User: The target is an archaeal acylphosphatase.

Target sequence: MQIRAIAIVHGKVQGVGFRAATRALALDLGVKGYVENLSDGTVRVVAEAEEDIMENFLKCIEARELFGKNIVSKMDVTRENATGEFNDFSILR

Starting minibinder sequence: MDELEEKLDDLMPEVFKAFEENESKPDEERYRELSRRIEELYREIREALRRAREAGDEEGIAFFIRLIIRIKLLARGHEKLYEYALKKAAQQ

Co-folded model of the target and the binder:
Amino acid sequence: MQIRAIAIVHGKVQGVGFRAATRALALDLGVKGYVENLSDGTVRVVAEAEEDIMENFLKCIEARELFGKNIVSKMDVTRENATGEFNDFSILR
Amino acid sequence: MDELEEKLDDLMPEVFKAFEENESKPDEERYRELSRRIEELYREIREALRRAREAGDEEGIAFFIRLIIRIKLLARGHEKLYEYALKKAAQQ
């Protein structure tokens, strides 16, 4: 029932508070995992949640229009079976 | 060029970037100051929406409603991040 999603988020997503905003959303929805800036300018989100919660979470991230002027240009998502390894949602450095 | 949208676009990263630096350390004074600024901007947007409704400005109505949604999400996210920081500090 729980799934893992690995999302690579493209756009003007670094240096603008995107990681903290993603964490705020995750905390509100009960999503576990982490978010980190990658050296190529993208952001990686690794999340685990029930399938319906996950789809809502991913939809909100991609639609970032409500949070900030369509800063997300593209999101590449891979879905896997969850491992259950996360107990929190963290910002990695 | 809308002045209220620009204010919101400037405020959002200021609020969220603060929690990227001190994600588990509560700062009540900063939280209260940022909350006050969010609330003030919210009131400005609501007033702009009221004026747009009085004028029958349907494009303005839709625009300011979108800003209301955005600032409510900002306020919600700000609260969640602070609440989490308090919870983590209490576990120390």

Expert: All structures and binding effects discussed here are computed, not measured.

User: What happens with Phe19Lys and Arg70Tyr in the binder?

Expert: Predicted affinity is much lower, so the starting design remains the template. There, binder Arg70 in helix 3 hydrogen-bonds to the backbone of target Leu66 and rests against Leu66 and Gly68, while binder Phe19 in helix 1 only grazes target Ala20 and Ile91. The mutant cannot be placed reliably on the target, and neither substitution can be blamed alone.

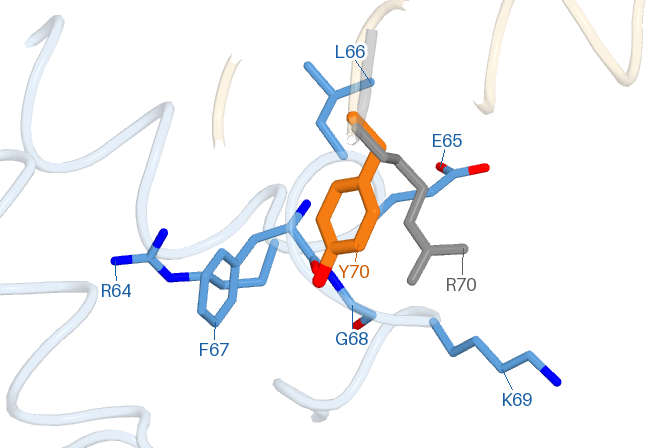
Arg70Tyr overlaid on the template's pose, with the old side chain gray, the new one orange and target residues Arg64 to Lys69 blue. Here and below, any dashes link polar atoms that lie close in one sampled model; the description keeps to bonds found in a majority of the models.

User: What about Pro13Val, Phe16Ile, Glu23Gln and Ile69Thr together?

Expert: The set is computed to be strongly unfavorable, with no dependable bound structure. In the template, Pro13 touches target Val16, Phe16 covers target Gly17, Ala20 and Ala21, and loop residue Glu23 forms a salt bridge with target Arg23. Binder Ile69 makes no lasting contact. A branched isoleucine may cover those small residues less well than a flat ring, but the four effects cannot be separated.

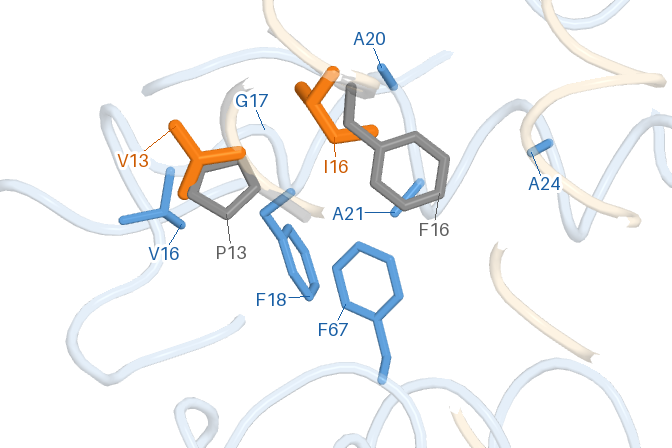
Phe16Ile and Pro13Val overlaid on the template's pose, near target Val16, Gly17, Ala20 and Ala21.

User: And Arg76Ile alone?

Expert: This mutant has far lower predicted affinity. Binder Arg76, in helix 3, forms a salt bridge with target Asp28, which a short, uncharged isoleucine cannot do. No clear binding arrangement remains, suggesting that this charge pair helps hold the helix on the target.

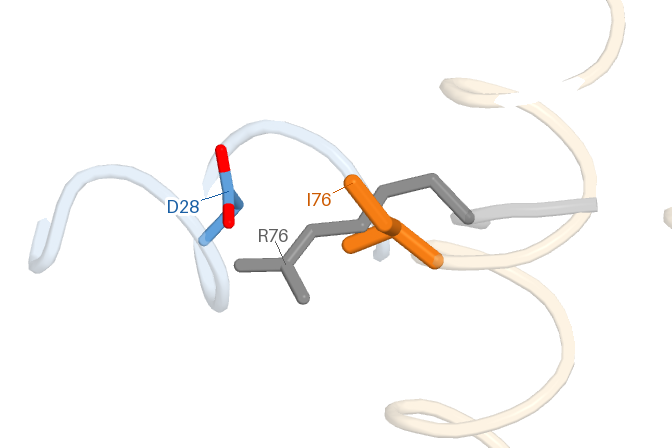
Arg76Ile beside target Asp28.

User: How does the mutant with Met12Phe, Phe16Arg, Glu20Asp and Gly77Tyr fare?

Expert: It is computed to be very unfavorable, and its placement is uncertain. Binder Glu20 normally pairs with target Arg19 and hydrogen-bonds to the backbone of Arg19 and Ala20, near the start of a target helix, where exposed amide groups welcome a negative charge. Aspartate may be too short for this. The mutant also puts a charge in place of Phe16 and adds bulk where Met12 meets target Phe67 and Gly77 skims target Ala24.

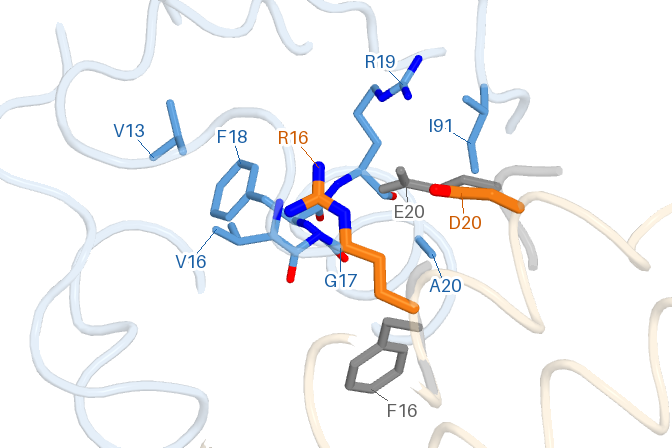
Phe16Arg and Glu20Asp overlaid on the template's pose, near target Val16 to Ala20.

User: What do Lys17Ser and Arg70Met do?

Expert: They leave predicted affinity much lower. Binder Lys17 lies against target Gly15 and Val16 and hydrogen-bonds to the Gly15 backbone. Serine probably cannot reach that far, and methionine lacks the donor groups that binder Arg70 offers target Leu66. Without a trustworthy model of the complex, either loss could be responsible.

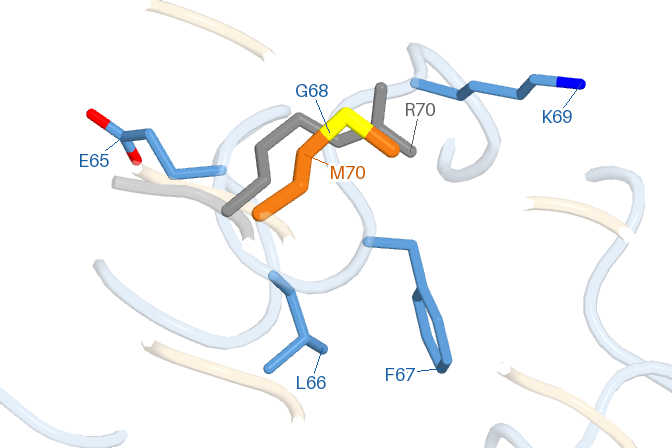
Arg70Met beside target Glu65 to Lys69.

User: Suppose the substitutions are Glu20Gln, Glu23Gly, Arg70Lys and Leu81Glu.

Expert: That combination is computed to be highly unfavorable and gives no settled complex. It removes the acids that pair with target Arg19 and Arg23 and shortens the side chain facing target Leu66. It also puts a charge where binder Leu81 fits against target Ala20, Arg23 and Ala24. Any of these might be costly.

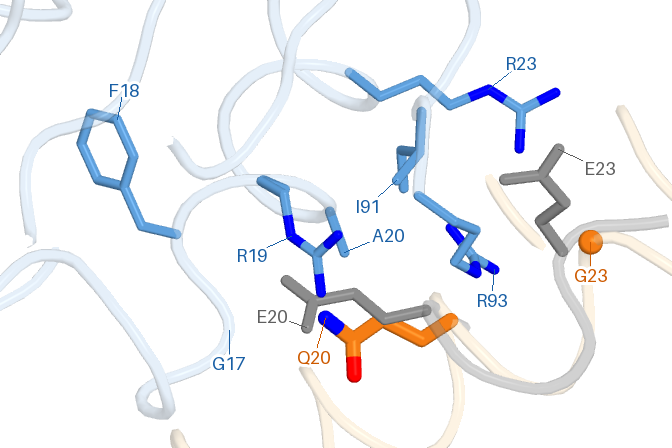
Glu20Gln and Glu23Gly overlaid on the template's pose, near target Arg19, Ala20, Arg23 and Arg93.

User: What about Leu81Val by itself?

Expert: Predicted affinity is far lower, and the binder's position becomes uncertain. Valine is still hydrophobic, but it is shorter than leucine and less suited to a helix. The likely lesson is that helix 3 needs leucine's reach and shape to meet target Ala20 and Ala24, whose own side chains hardly project.

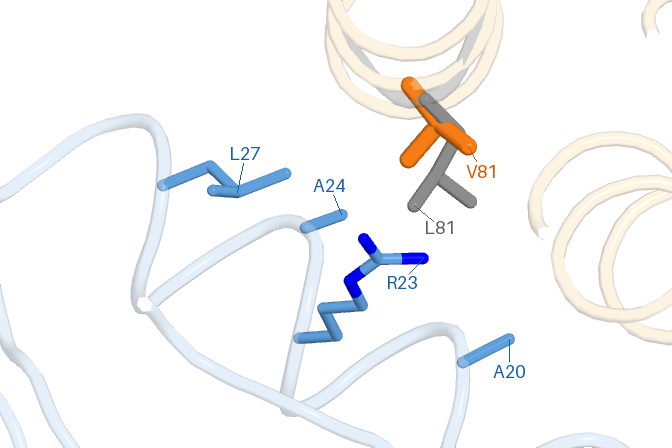
Leu81Val overlaid on the template's pose, near target Ala20, Arg23, Ala24 and Leu27.

User: And Pro13Ile, Glu23Gln, Ser24Asp and Lys80Leu?

Expert: This mutant is computed to be favorable and becomes the template. The salt bridge to target Arg23 moves along the binder's loop: Gln23 has no stable contact, while Asp24 takes up the pairing from a position where serine had no lasting partner. Binder Ile13 touches target Val16 as proline did, and may suit helix 1 better. Binder Leu80 keeps lysine's contact with target Asp28 but not Leu27. Elsewhere, binder Asp9 loses its salt bridge to target Lys69. The gain belongs to the set as a whole.

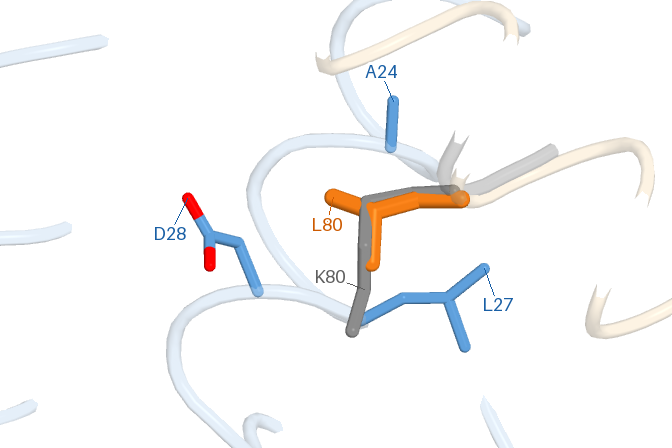
Lys80Leu beside target Ala24, Leu27 and Asp28.

User: What does Asp24Trp do to this template?

Expert: It makes predicted affinity much lower. The tryptophan settles against target Ala20 and Ile91, but the salt bridge to target Arg23 disappears. The new hydrophobic contact apparently cannot make up for that charge pair.

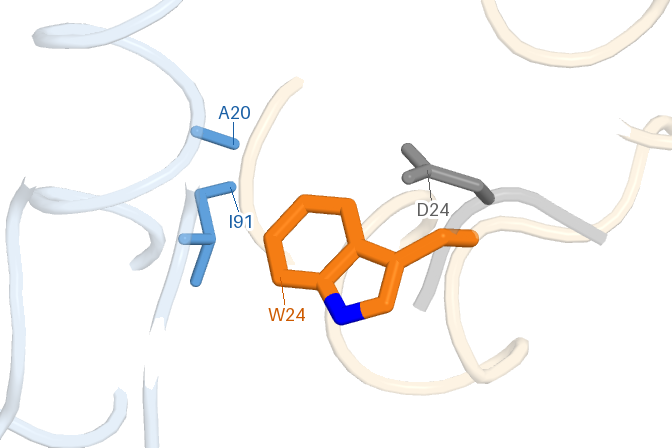
Asp24Trp near target Ala20 and Ile91, with the template overlaid on the mutant's pose.

User: How about Phe16Met?

Expert: The substitution is computed to be strongly unfavorable. In this template, Phe16 spans target Gly17, Ala20, Ala21 and Leu66, whereas the mutant has no well-defined fit. Glycine and alanines leave a shallow surface that a broad, rigid ring probably covers better than a flexible chain.

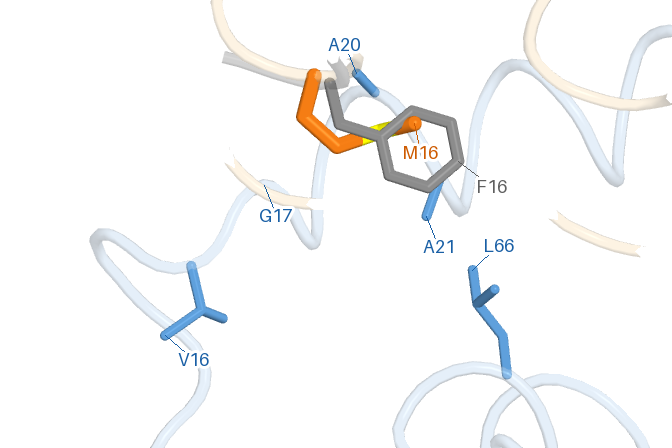
Phe16Met overlaid on the template's pose, near target Gly17, Ala20, Ala21 and Leu66.

User: And Asp24Gln?

Expert: Far lower predicted affinity results, with no reliable placement. Glutamine is polar but neutral, so it cannot reproduce aspartate's salt bridge with target Arg23. Taken with the tryptophan mutant, this suggests that the binder's loop needs an acid, which Glu23 supplies in the starting design.

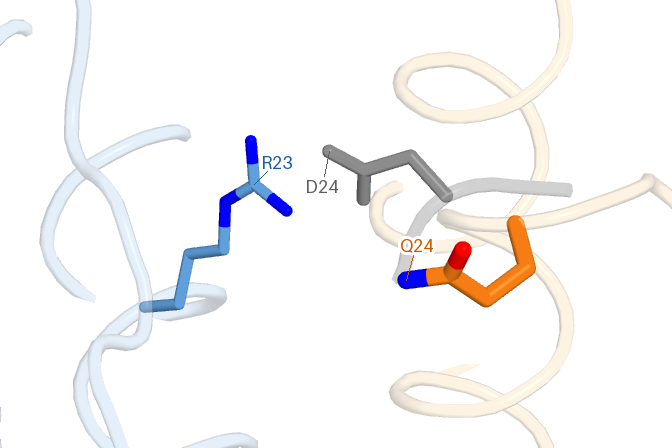
Asp24Gln overlaid on the template's pose, beside target Arg23.

User: What comes of Met12Leu, Lys17Asn, Glu20Trp and Leu81Phe?

Expert: Together they are computed to be very unfavorable, and their new contacts cannot be assigned. Tryptophan lacks the carboxylate with which binder Glu20 holds target Arg19, and phenylalanine may crowd the space that Leu81 fills. Binder Met12 touches target Leu66 and Phe67 in this template, while Lys17 only brushes target Gly15 and Gly17. No single cause is isolated.

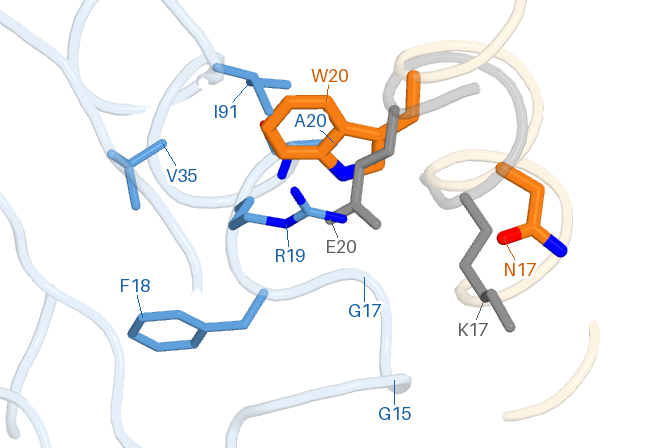
Glu20Trp and Lys17Asn overlaid on the template's pose, near target Gly15, Gly17, Arg19 and Ala20.

User: What about Phe19Tyr?

Expert: Predicted affinity is higher, and Tyr19 joins the template. Both rings make only glancing contact with target Ala20 and Ile91, so the contacts do not explain why the added hydroxyl helps.

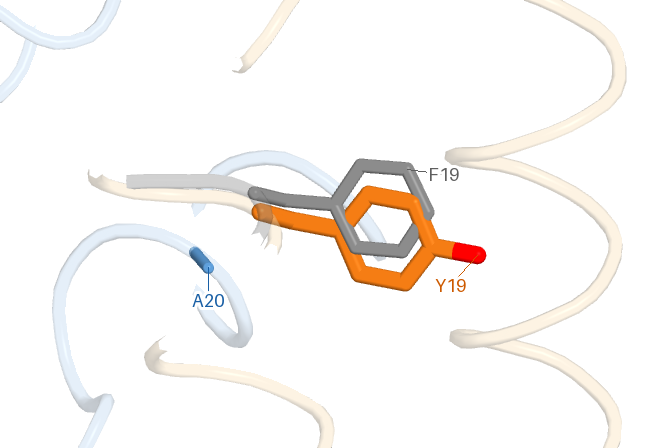
Phe19Tyr beside target Ala20.

User: How does Phe16Leu fare?

Expert: It is computed to be highly unfavorable. Like methionine, leucine keeps the position hydrophobic yet yields no convincing complex. This strengthens the inference that the patch around target Gly17, Ala20 and Ala21 calls for the size and flat face of phenylalanine.

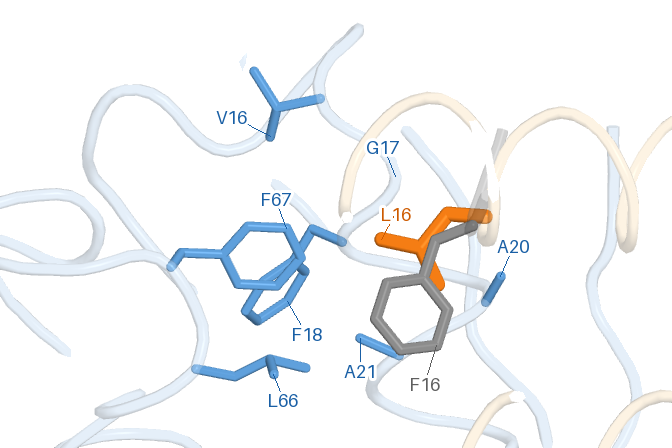
Phe16Leu overlaid on the template's pose, near target Gly17, Ala20, Ala21 and Leu66.

User: And Lys17Leu, Glu20His, Leu73Val and Leu80Arg?

Expert: The mutant's predicted affinity is much lower, and how it sits is unclear. Histidine cannot supply the negative charge that binder Glu20 presents to target Arg19, and valine may fall short of target Leu66, which Leu73 reaches. The binder's contacts from Lys17 to target Gly15 and from Leu80 to target Asp28 may change too, so the blame cannot be divided.

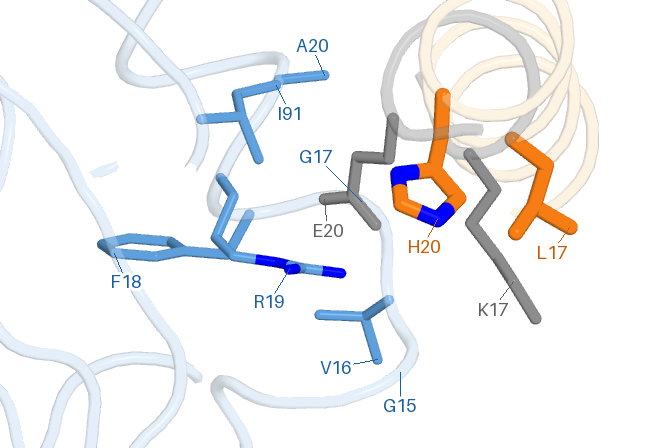
Glu20His and Lys17Leu overlaid on the template's pose, near target Gly15 to Ala20.

User: What happens with Phe16Met, Lys17Asn, Glu20Arg and Gln23Trp?

Expert: This set is computed to be strongly unfavorable, leaving no credible bound model. Phe16Met is already costly alone in the predictions, and Glu20Arg would bring a positive charge up against target Arg19. Binder Gln23 also has something to lose, since in the current template it hydrogen-bonds to target Arg23 and the backbone of target Ile91.

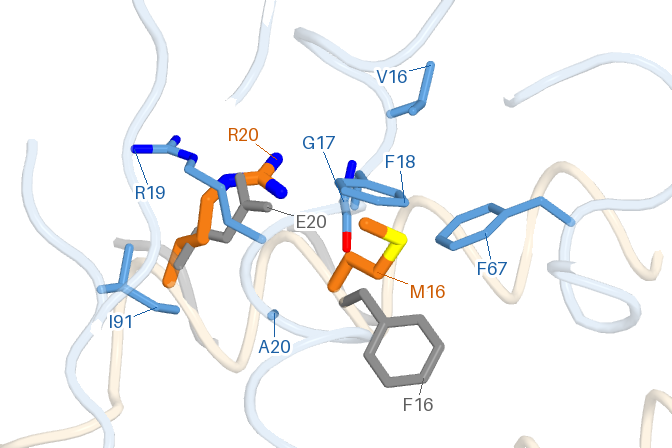
Glu20Arg and Phe16Met overlaid on the template's pose, near target Gly17, Arg19, Ala20 and Phe67.

User: What about Asp9Tyr, Phe16Tyr, Glu20Asn and Gln23Ile?

Expert: Predicted affinity is far lower, with the binding geometry unresolved. Binder Asp9 hardly meets target Phe67, but the other positions are well engaged. Asparagine gives up the charge and length of Glu20, isoleucine removes the polar side chain of Gln23, and tyrosine adds a hydroxyl to the ring covering the target's alanines. Their individual costs are unknown.

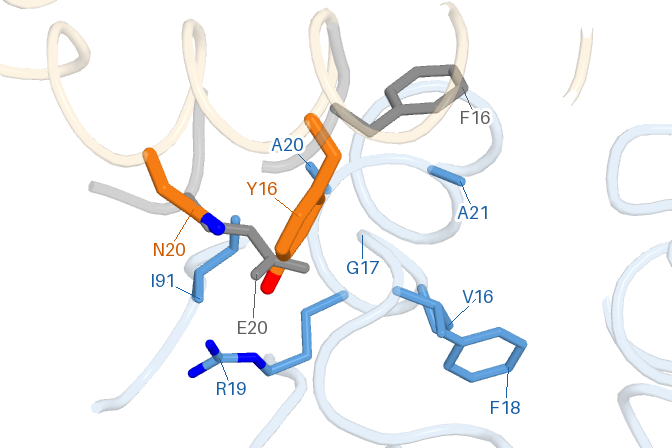
Phe16Tyr and Glu20Asn overlaid on the template's pose, near target Val16 to Ala21.

User: And Arg70Leu on its own?

Expert: That substitution is computed to be very unfavorable. Binder Arg70 runs along target Leu66, Phe67 and Gly68 and hydrogen-bonds to the Leu66 backbone, while the leucine mutant finds no definite position. Arginine's length and polar tip seem to suit this target loop, though which matters more is unclear.

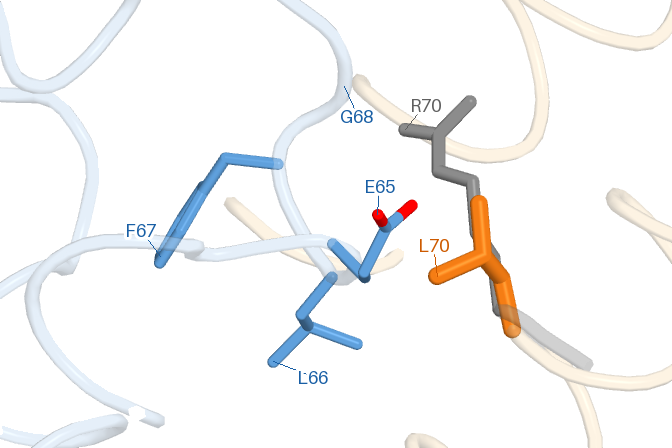
Arg70Leu beside target Glu65 to Gly68.

User: What do Lys17Leu and Leu73Phe do together?

Expert: Predicted affinity is higher, and both enter the template. Where lysine touches only target Gly15, binder Leu17 lies along Gly15, Val16 and Gly17. Binder Phe73 keeps leucine's contact with target Leu66 and extends to target Ala21 and Leu25. Broader nonpolar coverage plausibly explains the gain, though neither substitution is tested alone.

Elsewhere, binder Leu80 now reaches target Leu27, while binder Gln23 stops resting on target Arg23 and loses its hydrogen bond to target Ile91. Binder Arg70 also loses its hydrogen bond to target Leu66, so that bond appears dispensable here.

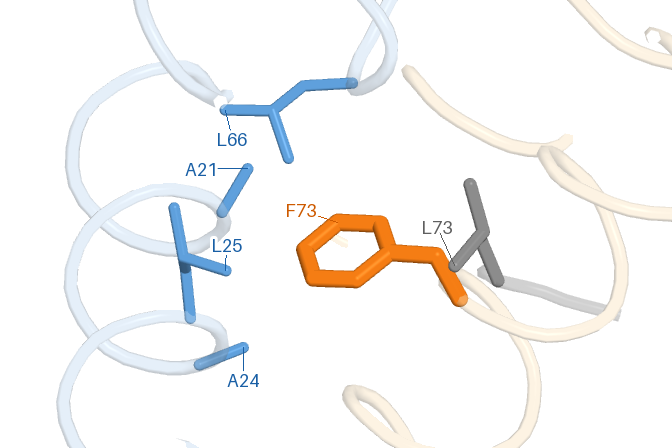
Leu73Phe beside target Ala21, Ala24, Leu25 and Leu66.

User: Which design is best overall?

Expert: The current template, whose predicted affinity is far higher than the starting design's and whose interface is modelled with confidence. It carries Pro13Ile, Lys17Leu, Phe19Tyr, Glu23Gln, Ser24Asp, Leu73Phe and Lys80Leu.

Final sequence: MDELEEKLDDLMIEVFLAYEENQDKPDEERYRELSRRIEELYREIREALRRAREAGDEEGIAFFIRLIIRIKFLARGHELLYEYALKKAAQQ

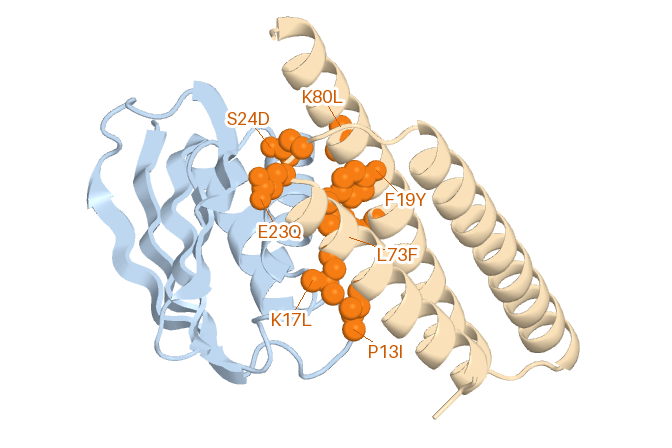
The final complex, with the target pale blue, the binder pale orange and side chains that differ from the start as orange spheres.

User: What does this target want from a binder?

Expert: The predictions favor a closely fitted hydrophobic center, with binder Phe16 and Leu81 covering the target's small Gly17, Ala20, Ala21 and Ala24. Around it, they favor nonpolar side chains, supported only in combination: binder Ile13 and Leu17 by target Val16, Phe73 by target Leu25 and Leu66, and Leu80 by target Leu27.

They also favor matched charges, with binder Glu20 at target Arg19 and the nearby backbone, Asp24 at target Arg23, and Arg76 at target Asp28. Every mutant lacking Glu20 has much lower predicted affinity, although it is never changed alone. Arginine is preferred at binder position 70, which ends up against target Glu65, and tyrosine at position 19. Binder Tyr84 hydrogen-bonds to target Asp88 but is untested.

The predictions argue against replacing the binder's Phe16 ring with an aliphatic chain, shortening Leu81, neutralizing Asp24, or exchanging Arg70 or Arg76 for a hydrophobic residue.